# Exploring replacements in a minibinder against a MORN repeat protein

The target is a MORN repeat variant from Bacteroidota.

Target sequence: MIRVNENDPDLEYAGIDAGGGNMYNYKGEPFTGAIVDLYPNGDLRGLAEFRNGYTDGMQADYYANGQVKEQYYTKYNRMYDSYKFWAESGKLLIHVEHDKNGEVISRFIDKEKSI

Starting binder sequence: GPSLDQVLEFMDEHWENVARAAAAGDFGPDSLLDDDDDDDYLPVVEAVRELLKRYPLNALGSAVRRGRRQQ

A model of the two together, with the target as the first chain:
Amino acid sequence: MIRVNENDPDLEYAGIDAGGGNMYNYKGEPFTGAIVDLYPNGDLRGLAEFRNGYTDGMQADYYANGQVKEQYYTKYNRMYDSYKFWAESGKLLIHVEHDKNGEVISRFIDKEKSI
Amino acid sequence: GPSLDQVLEFMDEHWENVARAAAAGDFGPDSLLDDDDDDDYLPVVEAVRELLKRYPLNALGSAVRRGRRQQ
């Protein structure tokens, strides 16, 4: 799948729907691929996968040190499968599992806040 | 009331707290603040609580990420 920087002039923001995702066109067509955004030093800050203009696949954010911060999966702009959140140390803080209908079936939440 | 930019900036700065609150389903004002935050965040915290009741976490995250891009 193609990867496009978030500031690519051919990306056109098409709004956000109530299902929870930004929507995009690319070169006049609904976008399929990944949008990436970068820290000022060029390291990966965020990655969002799209199909036909909607978030579909992996959605991820990263700390500046390269550790994954937040990762979840969407289909048609809605969360499904898993949601995970980590501390900068790499400690898993939140893990939510969803069924095929997007309903929560289990959750783990570490009550200790990170720095 | 607080501006949209203030609310998005707060959520970005406190995203761990926001994500934890959403996952737990507990939107009490103390759950969104760090222990040493000032009380002058309270109007923004109330706005975030209302957003968490209304929108799924990924919608709020999308708005926060979009707000970063415009700043």
């Amino acid at each position: 799948m193609i990867r496009v920087n978030e500031n690519d002039p051919d990306l056109e923001y098409a709004g956000i729907d109530a299902g929870g995702g930004n929507m995009y066109n690319y070169k006049g067509e609904p976008f399929t691929g990944a949008i990436v955004d970068l820290y000022p030093n060029g390291d990966l800050r965020g990655l969002a996968e799209f199909r036909n203009g909607y978030t579909d696949g992996m959605q991820a954010d990263y700390y500046a040190n390269g550790q994954v911060k937040e990762q979840y999966y969407t289909k048609y702009n809605r969360m499904y499968d898993s949601y995970k959140f980590w501390a900068e140390s790499g400690k898993l803080l939140i893990h939510v599992e969803h069924d095929k209908n997007g309903e929560v079936i289990s959750r783990f939440i570490d009550k200790e806040k990170s720095i | 009331g607080p501006s949209l930019d203030q609310v998005l900036e707060f959520m970005d700065e406190h995203w761990e707290n926001v994500a934890r609150a959403a996952a737990a389903g507990d939107f009490g004002p103390d759950s969104l603040l760090d222990d040493d935050d000032d009380d002058d965040y309270l109007p923004v915290v109330e706005a975030v609580r209302e957003l968490l009741k209304r929108y799924p976490l990924n919608a709020l995250g999308s708005a926060v990420r979009r707000g970063r891009r415009q700043q």

All structures and outcomes described here are computed predictions that have not been checked by experiment.

## The contacts at target Asn22, Glu70 and Phe85

Round 1 examines Ala24Ser, Leu33Met and Ser62Asp in the binder. Ala24 grazes target Ile109, the Leu33 backbone hydrogen-bonds to target Lys113, and Ser62, in helix 4, meets target Gly20, Gly21 and Asn22. Predicted binding is enhanced, and all three replacements are carried forward. Asp62 keeps only the backbone bond to target Asn22, and the other two positions behave as before, so the contacts do not explain the gain.

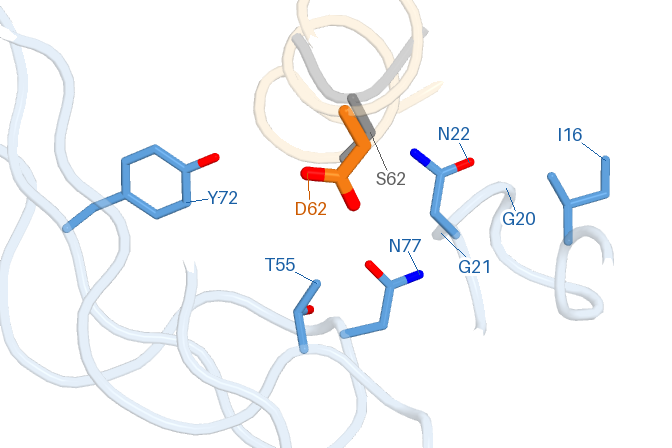
Ser62Asp beside target Gly20, Gly21 and Asn22, with the old side chain gray, the new one orange and target residues blue. These views use one predicted model apiece and draw its polar contacts as dashes; a bond that most other predictions lack is treated as absent in the text.

Round 2 makes Trp15Ala in helix 2, with Ala59Val and Gly61Arg in helix 4. Trp15 lies against target Phe85 and hydrogen-bonds to target Glu70, Ala59 rests on target Gly20, and Gly61 has no lasting partner. Carrying these replacements, the binder is predicted to be stronger than the best design so far, and it takes that place.

Ala15 still touches target Phe85, and Val59 target Gly20. Arg61 lies along target Tyr72 and forms a salt bridge with target Glu70. Further bridges join binder Asp12 to target Arg45 and binder Arg68 to target Asp37. Removing the bulky indole may let the arginine reach the glutamate, though no replacement is tested alone.

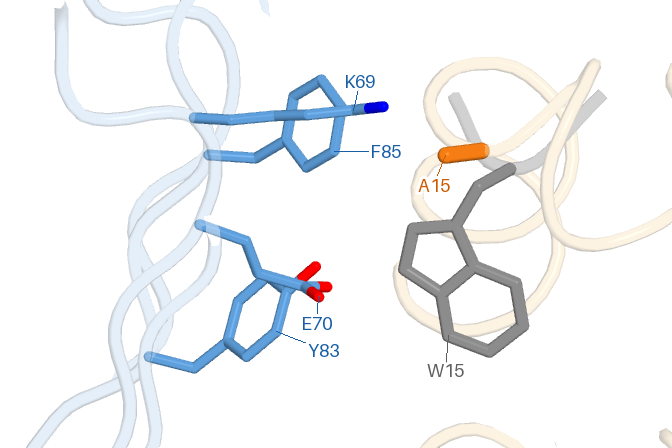
Trp15Ala beside target Lys69, Glu70, Tyr83 and Phe85.

## Charged and polar side chains of helices 2 and 4

Round 3 tries Glu16Ile, Asp34Leu and Arg65Pro. Glu16 rests on target Phe85 and Leu93 and hydrogen-bonds to target Ser114, while loop residue Asp34 has no regular contact. Arg65 pairs with target Asp61 and hydrogen-bonds to target Tyr72. After these replacements, the binder is expected to hold on far more loosely than the best design so far. No reliable bound arrangement emerges. Proline removes a positive charge and tends to break helices, making it a plausible cause.

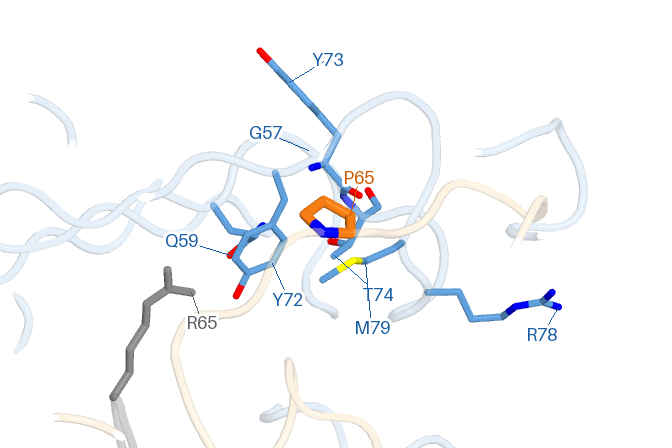
Arg65Pro, overlaid on the earlier design's pose, with target Gln59, Tyr72 and Thr74.

Round 4 examines Glu16Gln, Asn58Phe and Arg68His. Glu16 bonds to target Ser114. Asn58 sits against target Tyr72, Thr74 and Met79 and bonds to the backbone of target Asn77, while Arg68 pairs with target Asp37 and Asp61. Modelled binding is greatly diminished. The binder shifts, Gln16 loses target Ser114, Phe58 trades target Thr74 and Met79 for Arg78, and His68 finds no partner. Lost salt bridges and an ill-fitting ring may both contribute.

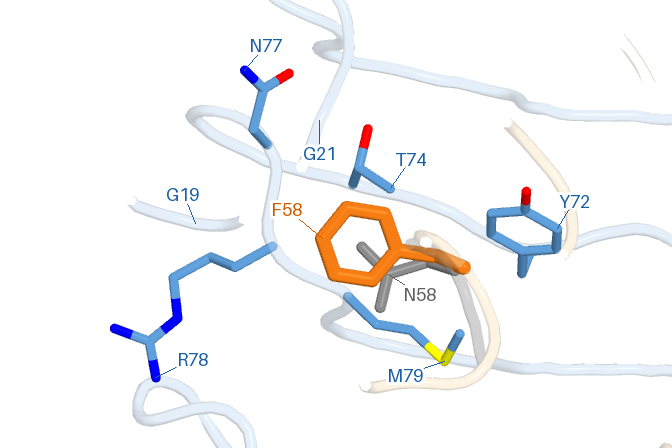
Asn58Phe among target Tyr72, Thr74, Asn77, Arg78 and Met79.

Round 5 brings Arg65His, Arg66Gln and Arg69Tyr to helix 4. Arg65 pairs with target Asp61, Arg66 leans on target Tyr13, and Arg69 meets target Glu6 and Tyr24. This variant is predicted to bind much like the best design so far and is not kept. His65 hydrogen-bonds to target Asp61, Gln66 touches target Tyr13 and Asn22, and Tyr69 covers target Glu6, Tyr24, Ile35 and Asp37. A retained polar link and broader packing may offset the lost charges.

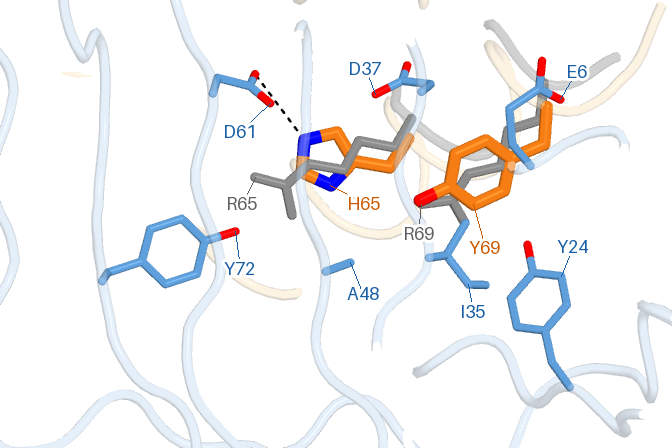
Arg69Tyr and Arg65His with target Glu6, Tyr24, Ile35, Asp37 and Asp61.

Round 6 tries Glu16Thr, Ser31Asp and Arg68Gln. Glu16 spans target Phe85, Leu93 and Ser114, loop residue Ser31 brushes target Lys113, and Arg68 bridges target Asp37 and Asp61. Afterwards, the binder's predicted hold is looser than that of the best design so far. Thr16 reaches only target Phe85, Asp31 loses contact, and Gln68 merely grazes target Arg45. As in round 4, positions 16 and 68 lose contacts together, so either could be responsible.

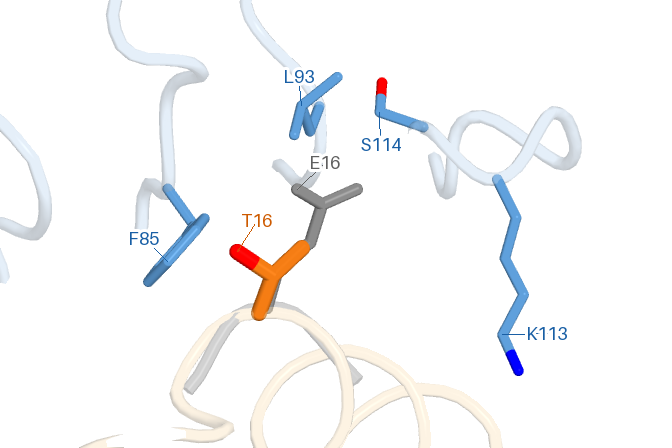
Glu16Thr near target Phe85, Leu93, Lys113 and Ser114.

## The strands around target Phe85 and Tyr72

Round 7 examines Ala15Glu, Arg20His and Arg61Lys. Ala15 touches target Phe85, Arg20 in helix 2 bonds to the backbone of target Asp110 and Glu112, and Arg61 pairs with target Glu70. Computed binding is diminished. Lys61 preserves its salt bridge, but His20 loses the backbone bonds. Glu15 pairs with target Lys69 while lying close to target Asp61 and Glu70, where repulsion between acids may outweigh that attraction.

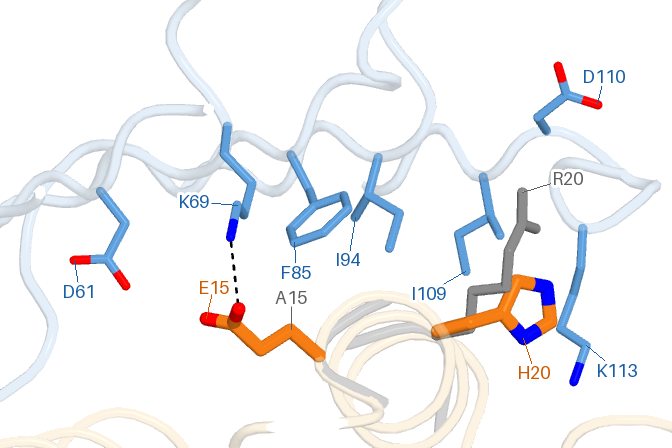
Arg20His and Ala15Glu with target Asp61, Lys69, Phe85, Ile109 and Asp110.

Round 8 makes Ala15Leu, Asp34Lys and Asn58Tyr. Ala15 rests on target Phe85, Asp34 has no target partner, and Asn58 nestles among target Tyr72, Thr74 and Met79. With these replacements, the binder is expected to be weaker than the best design so far. Leu15 adds contact with target Lys69 and Glu70, and Lys34 reaches target Ile115. Tyr58 keeps the bond to target Asn77 but, like phenylalanine, leaves target Thr74 and Met79. Binder Leu57 also loses that methionine, suggesting that an aromatic ring fits this corner poorly.

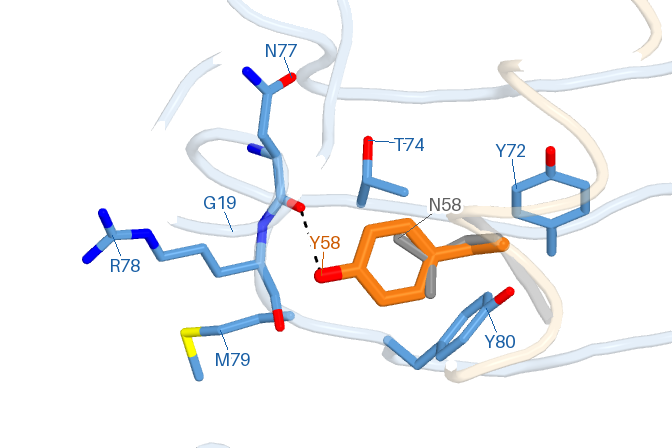
Asn58Tyr among target Tyr72, Thr74, Asn77, Arg78 and Met79.

## Helix 4 and target Tyr13, Asn22 and Tyr24

Round 9 tries Asn17Trp, Arg66Val and Arg69Tyr. Asn17, in helix 2, skims target Lys113, Arg66 lies on target Tyr13, and Arg69 touches target Glu6 and bonds to target Tyr24. After the change, the modelled binder holds on far more loosely than the best design so far. It moves on the target, bringing Val66 to target Ile109 and leaving Trp17 and Tyr69 without partners. Since Tyr69 is tolerated in round 5, the other two replacements are likelier causes.

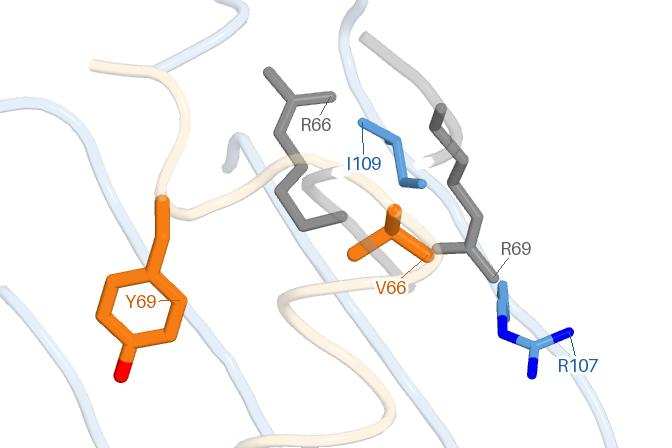
Arg69Tyr and Arg66Val with target Arg107 and Ile109, the earlier binder overlaid on the new pose.

Round 10 examines Ala15Gln, Asp62Arg and Arg65Leu. Ala15 touches target Phe85, the Asp62 backbone bonds to target Asn22, and Arg65 engages target Asp61 and Tyr72. Predicted binding falls sharply. In a shifted arrangement, Gln15 bonds to target Asp61 and Lys69, and Arg62 pairs with target Asp37 close to the like-charged target Arg45. Leu65 only brushes target Asn22 and Tyr24. Its side chain cannot hydrogen-bond, which, with the charge reversal at position 62, may unseat helix 4.

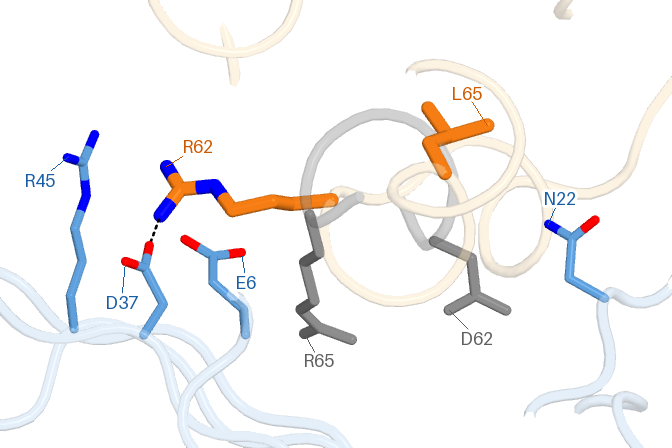
Asp62Arg and Arg65Leu with target Asn22, Asp37 and Arg45, the earlier binder overlaid on the new pose.

Round 11 makes Asp30Glu, Ser31Ala and Arg66His. Both loop residues lightly touch target Lys113, and Arg66 rests on target Tyr13. Carrying these replacements, the binder is predicted to be about as strong as the best design so far, which stays in place. The Glu30 backbone bonds to target Lys113. His66 keeps target Tyr13, touches target Asn22 and hydrogen-bonds to target Tyr24. Histidine appears to fit, although the added contacts bring no clear gain.

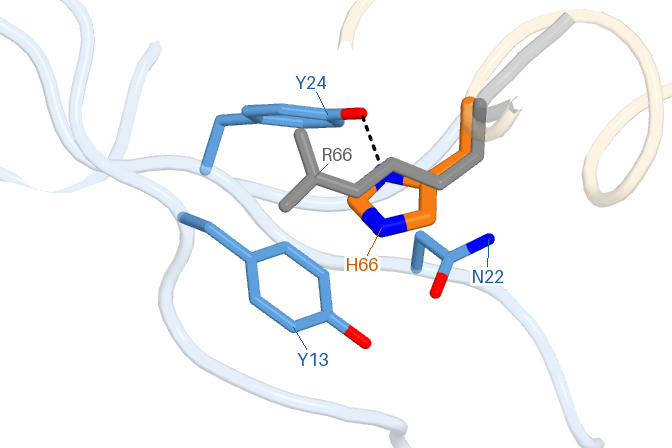
Arg66His beside target Tyr13, Asn22 and Tyr24.

## Around target Asp61 and Glu70

Round 12 tries Ala15Ile, Ser31Ala and Ala47Glu. Ala15 meets target Phe85, Ser31 grazes target Lys113, and Ala47 in helix 3 has no lasting contact. The binder is then expected to grip more loosely than the best design so far. Ile15 still touches target Phe85, but binder Ala19 loses that ring, and binder Arg20 loses target Glu112 and Lys113. The branched side chain may displace helix 2, though an indirect effect of Glu47 remains possible.

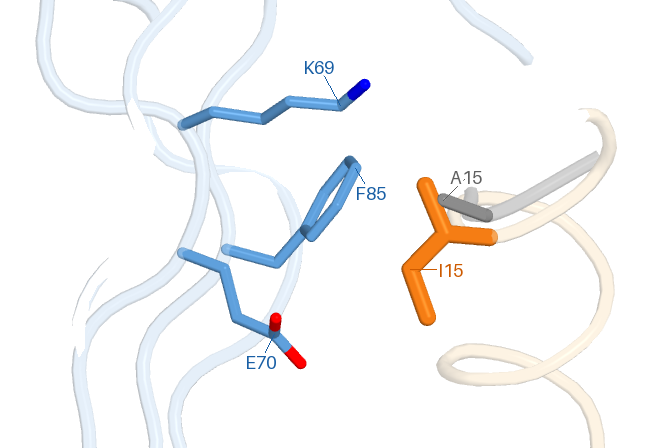
Ala15Ile beside target Lys69, Glu70 and Phe85.

Round 13 examines Ala15Trp and Val59Ala, which restore starting residues, together with Arg66His. The outgoing side chains touch target Phe85, Gly20 and Tyr13, respectively. Computed binding is diminished. Trp15 regains its bond to target Glu70. Binder Arg61 stops lying against that glutamate and pairs with target Asp61, near the positive target Lys69. Because His66 is tolerated in round 11, the reversions are the likelier cause, perhaps because tryptophan and arginine compete for space.

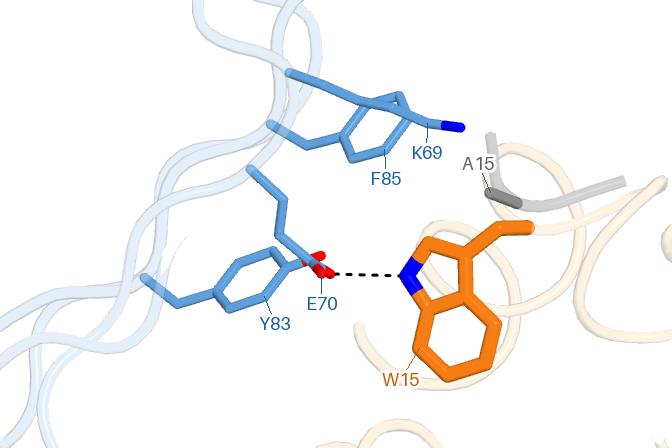
Ala15Trp beside target Lys69, Glu70, Tyr83 and Phe85.

Round 14 makes Arg61Tyr, Asp62Thr and Arg65Met. The arginines pair with target Glu70 and Asp61, respectively, and the Asp62 backbone bonds to target Asn22. This binder is predicted to be far weaker than the best design so far. Thr62 keeps the backbone bond, but Tyr61 only leans on target Glu70, and Met65 has no steady partner. Binder Asp12 also loses its bridge to target Arg45. Neutral side chains probably serve this acidic patch poorly when they make no polar bond to it.

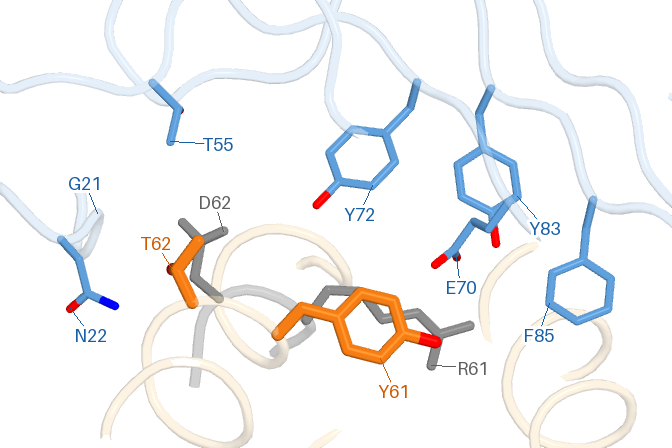
Asp62Thr and Arg61Tyr with target Asn22, Glu70 and Tyr72.

Round 15 tries Asn17Gln, Arg65Tyr and Arg66Tyr. Asn17 brushes target Lys113, Arg65 engages target Asp61 and Tyr72, and Arg66 touches target Tyr13. After these replacements, the predicted hold is far looser than that of the best design so far. The variant cannot be placed reliably, so its contacts are unknown. Losing the salt bridge while adding neighboring bulky rings is one possible reason.

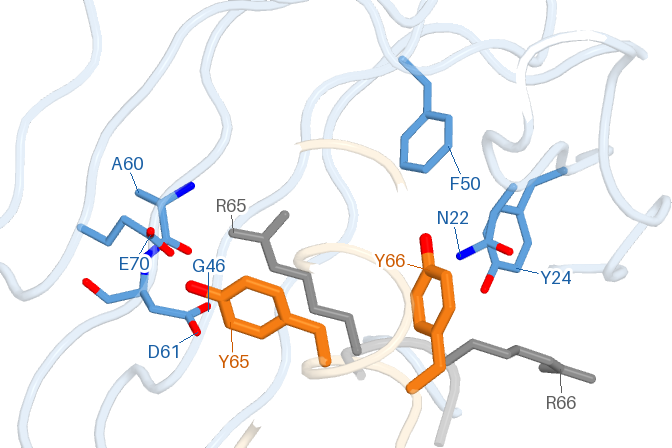
Arg66Tyr and Arg65Tyr, overlaid on the earlier design's pose, with target Asn22, Tyr24, Asp61 and Glu70.

## The interface edges and the binder's outer surface

Round 16 examines Asp36Ser, Asp40Ser and Arg66His. Neither Asp36, in a loop, nor Asp40, in helix 3, makes regular contact, while Arg66 lies on target Tyr13. Predicted binding is enhanced, and this becomes the best design so far.

His66 again touches target Tyr13 and Asn22 and bonds to target Tyr24. Binder Asp62 now bonds to both the backbone and side chain of target Asn22, and binder Arg69 reaches target Ile35, although binder Arg68 loses its bridge to target Asp37. Round 11 gains these same contacts without improving, so the serines may matter despite having no target partner. Shedding negative charge could ease the approach to an acid-rich target.

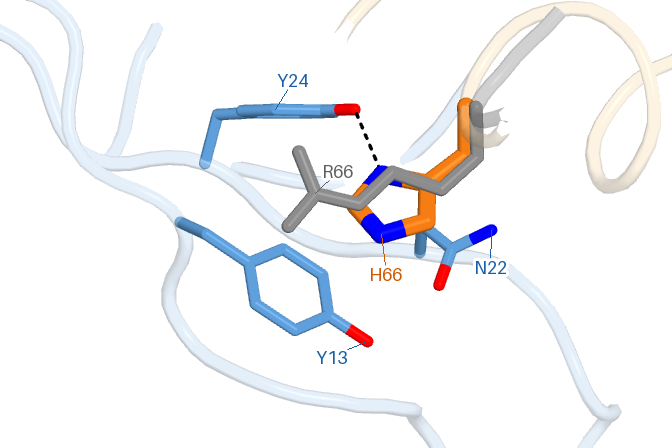
Arg66His with target Tyr13, Asn22 and Tyr24.

Round 17 makes Tyr41Glu, Val44Thr and Asn58Pro. The first two positions, in helix 3, have no lasting contact. Asn58 sits against target Tyr72, Thr74 and Met79 and bonds to the backbone of target Asn77. The variant is expected to bind much like the best design so far and is not kept. Pro58 loses the hydrogen bond but touches all those residues, while binder Pro56 and Val59 reach target Arg78 and Asn77. A compact fit seems more important here than the bond.

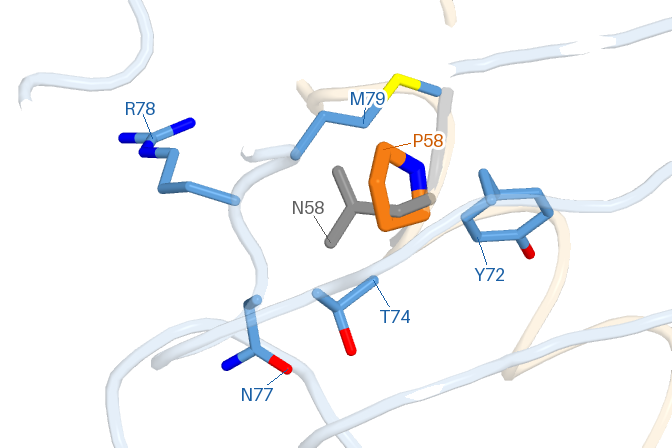
Asn58Pro among target Tyr72, Thr74, Asn77, Arg78 and Met79.

Round 18 tries Glu16Gln, Ala19Leu and Asp62Gln. Glu16 now rests on target Phe85 and Leu93, Ala19 shares that phenylalanine, and Asp62 bonds to target Asn22. Afterwards, the binder is predicted to hold on far more loosely than the best design so far. No dependable complex emerges, so crowding by Leu19 and loss of the acids' interactions remain only possible explanations.

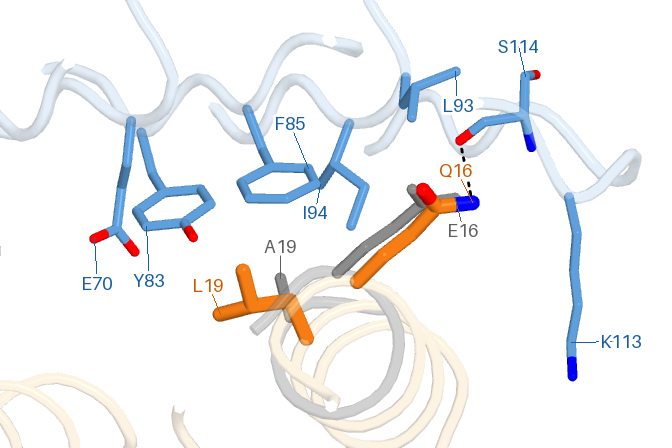
Glu16Gln and Ala19Leu with target Tyr83, Phe85, Leu93 and Ile94.

## The whole interface

The best design overall comes from round 16 and is predicted to bind far better than the start. It carries Trp15Ala, Ala24Ser, Leu33Met, Asp36Ser, Asp40Ser, Ala59Val, Gly61Arg, Ser62Asp and Arg66His.

Final binder sequence: GPSLDQVLEFMDEHAENVARAAASGDFGPDSLMDDSDDDSYLPVVEAVRELLKRYPLNVLRDAVRHGRRQQ

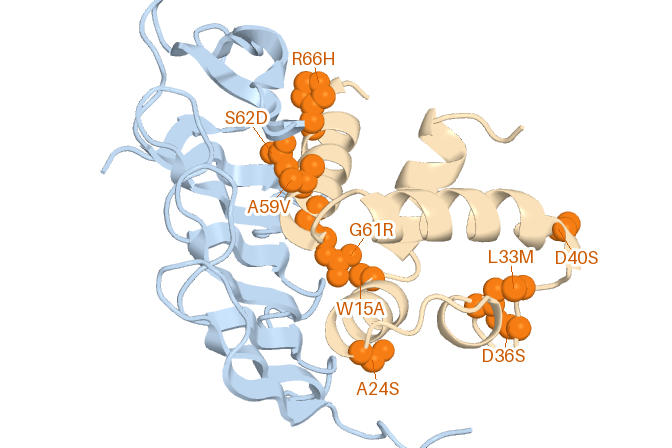
The whole final complex, with the target pale blue, the binder pale orange and side chains that differ from the start as orange spheres.

Helices 2 and 4 carry most of the interface. Because replacements always come in groups, the preferences at single positions are inferences. On helix 4, the predictions favor long, positive side chains facing acids: Arg61 for target Glu70, and Arg65 and Arg68 for target Asp61, with histidine tolerated at binder position 65. They also favor Asp62 at target Asn22 and a polar residue such as His66 at target Tyr13 and Tyr24. At binder position 58, a compact asparagine or proline keeps contact with target Thr74 and Met79.

On helix 2, the predictions favor the small Ala15 and Ala19 against target Phe85, Glu16 across target Phe85 and Leu93, and Arg20 at the backbone of target Asp110. Less negative charge away from the interface may also help. The predictions disfavor designs with larger residues at binder position 15, aromatic rings at 58, or side chains at 65 and 68 that give up the polar link to target Asp61.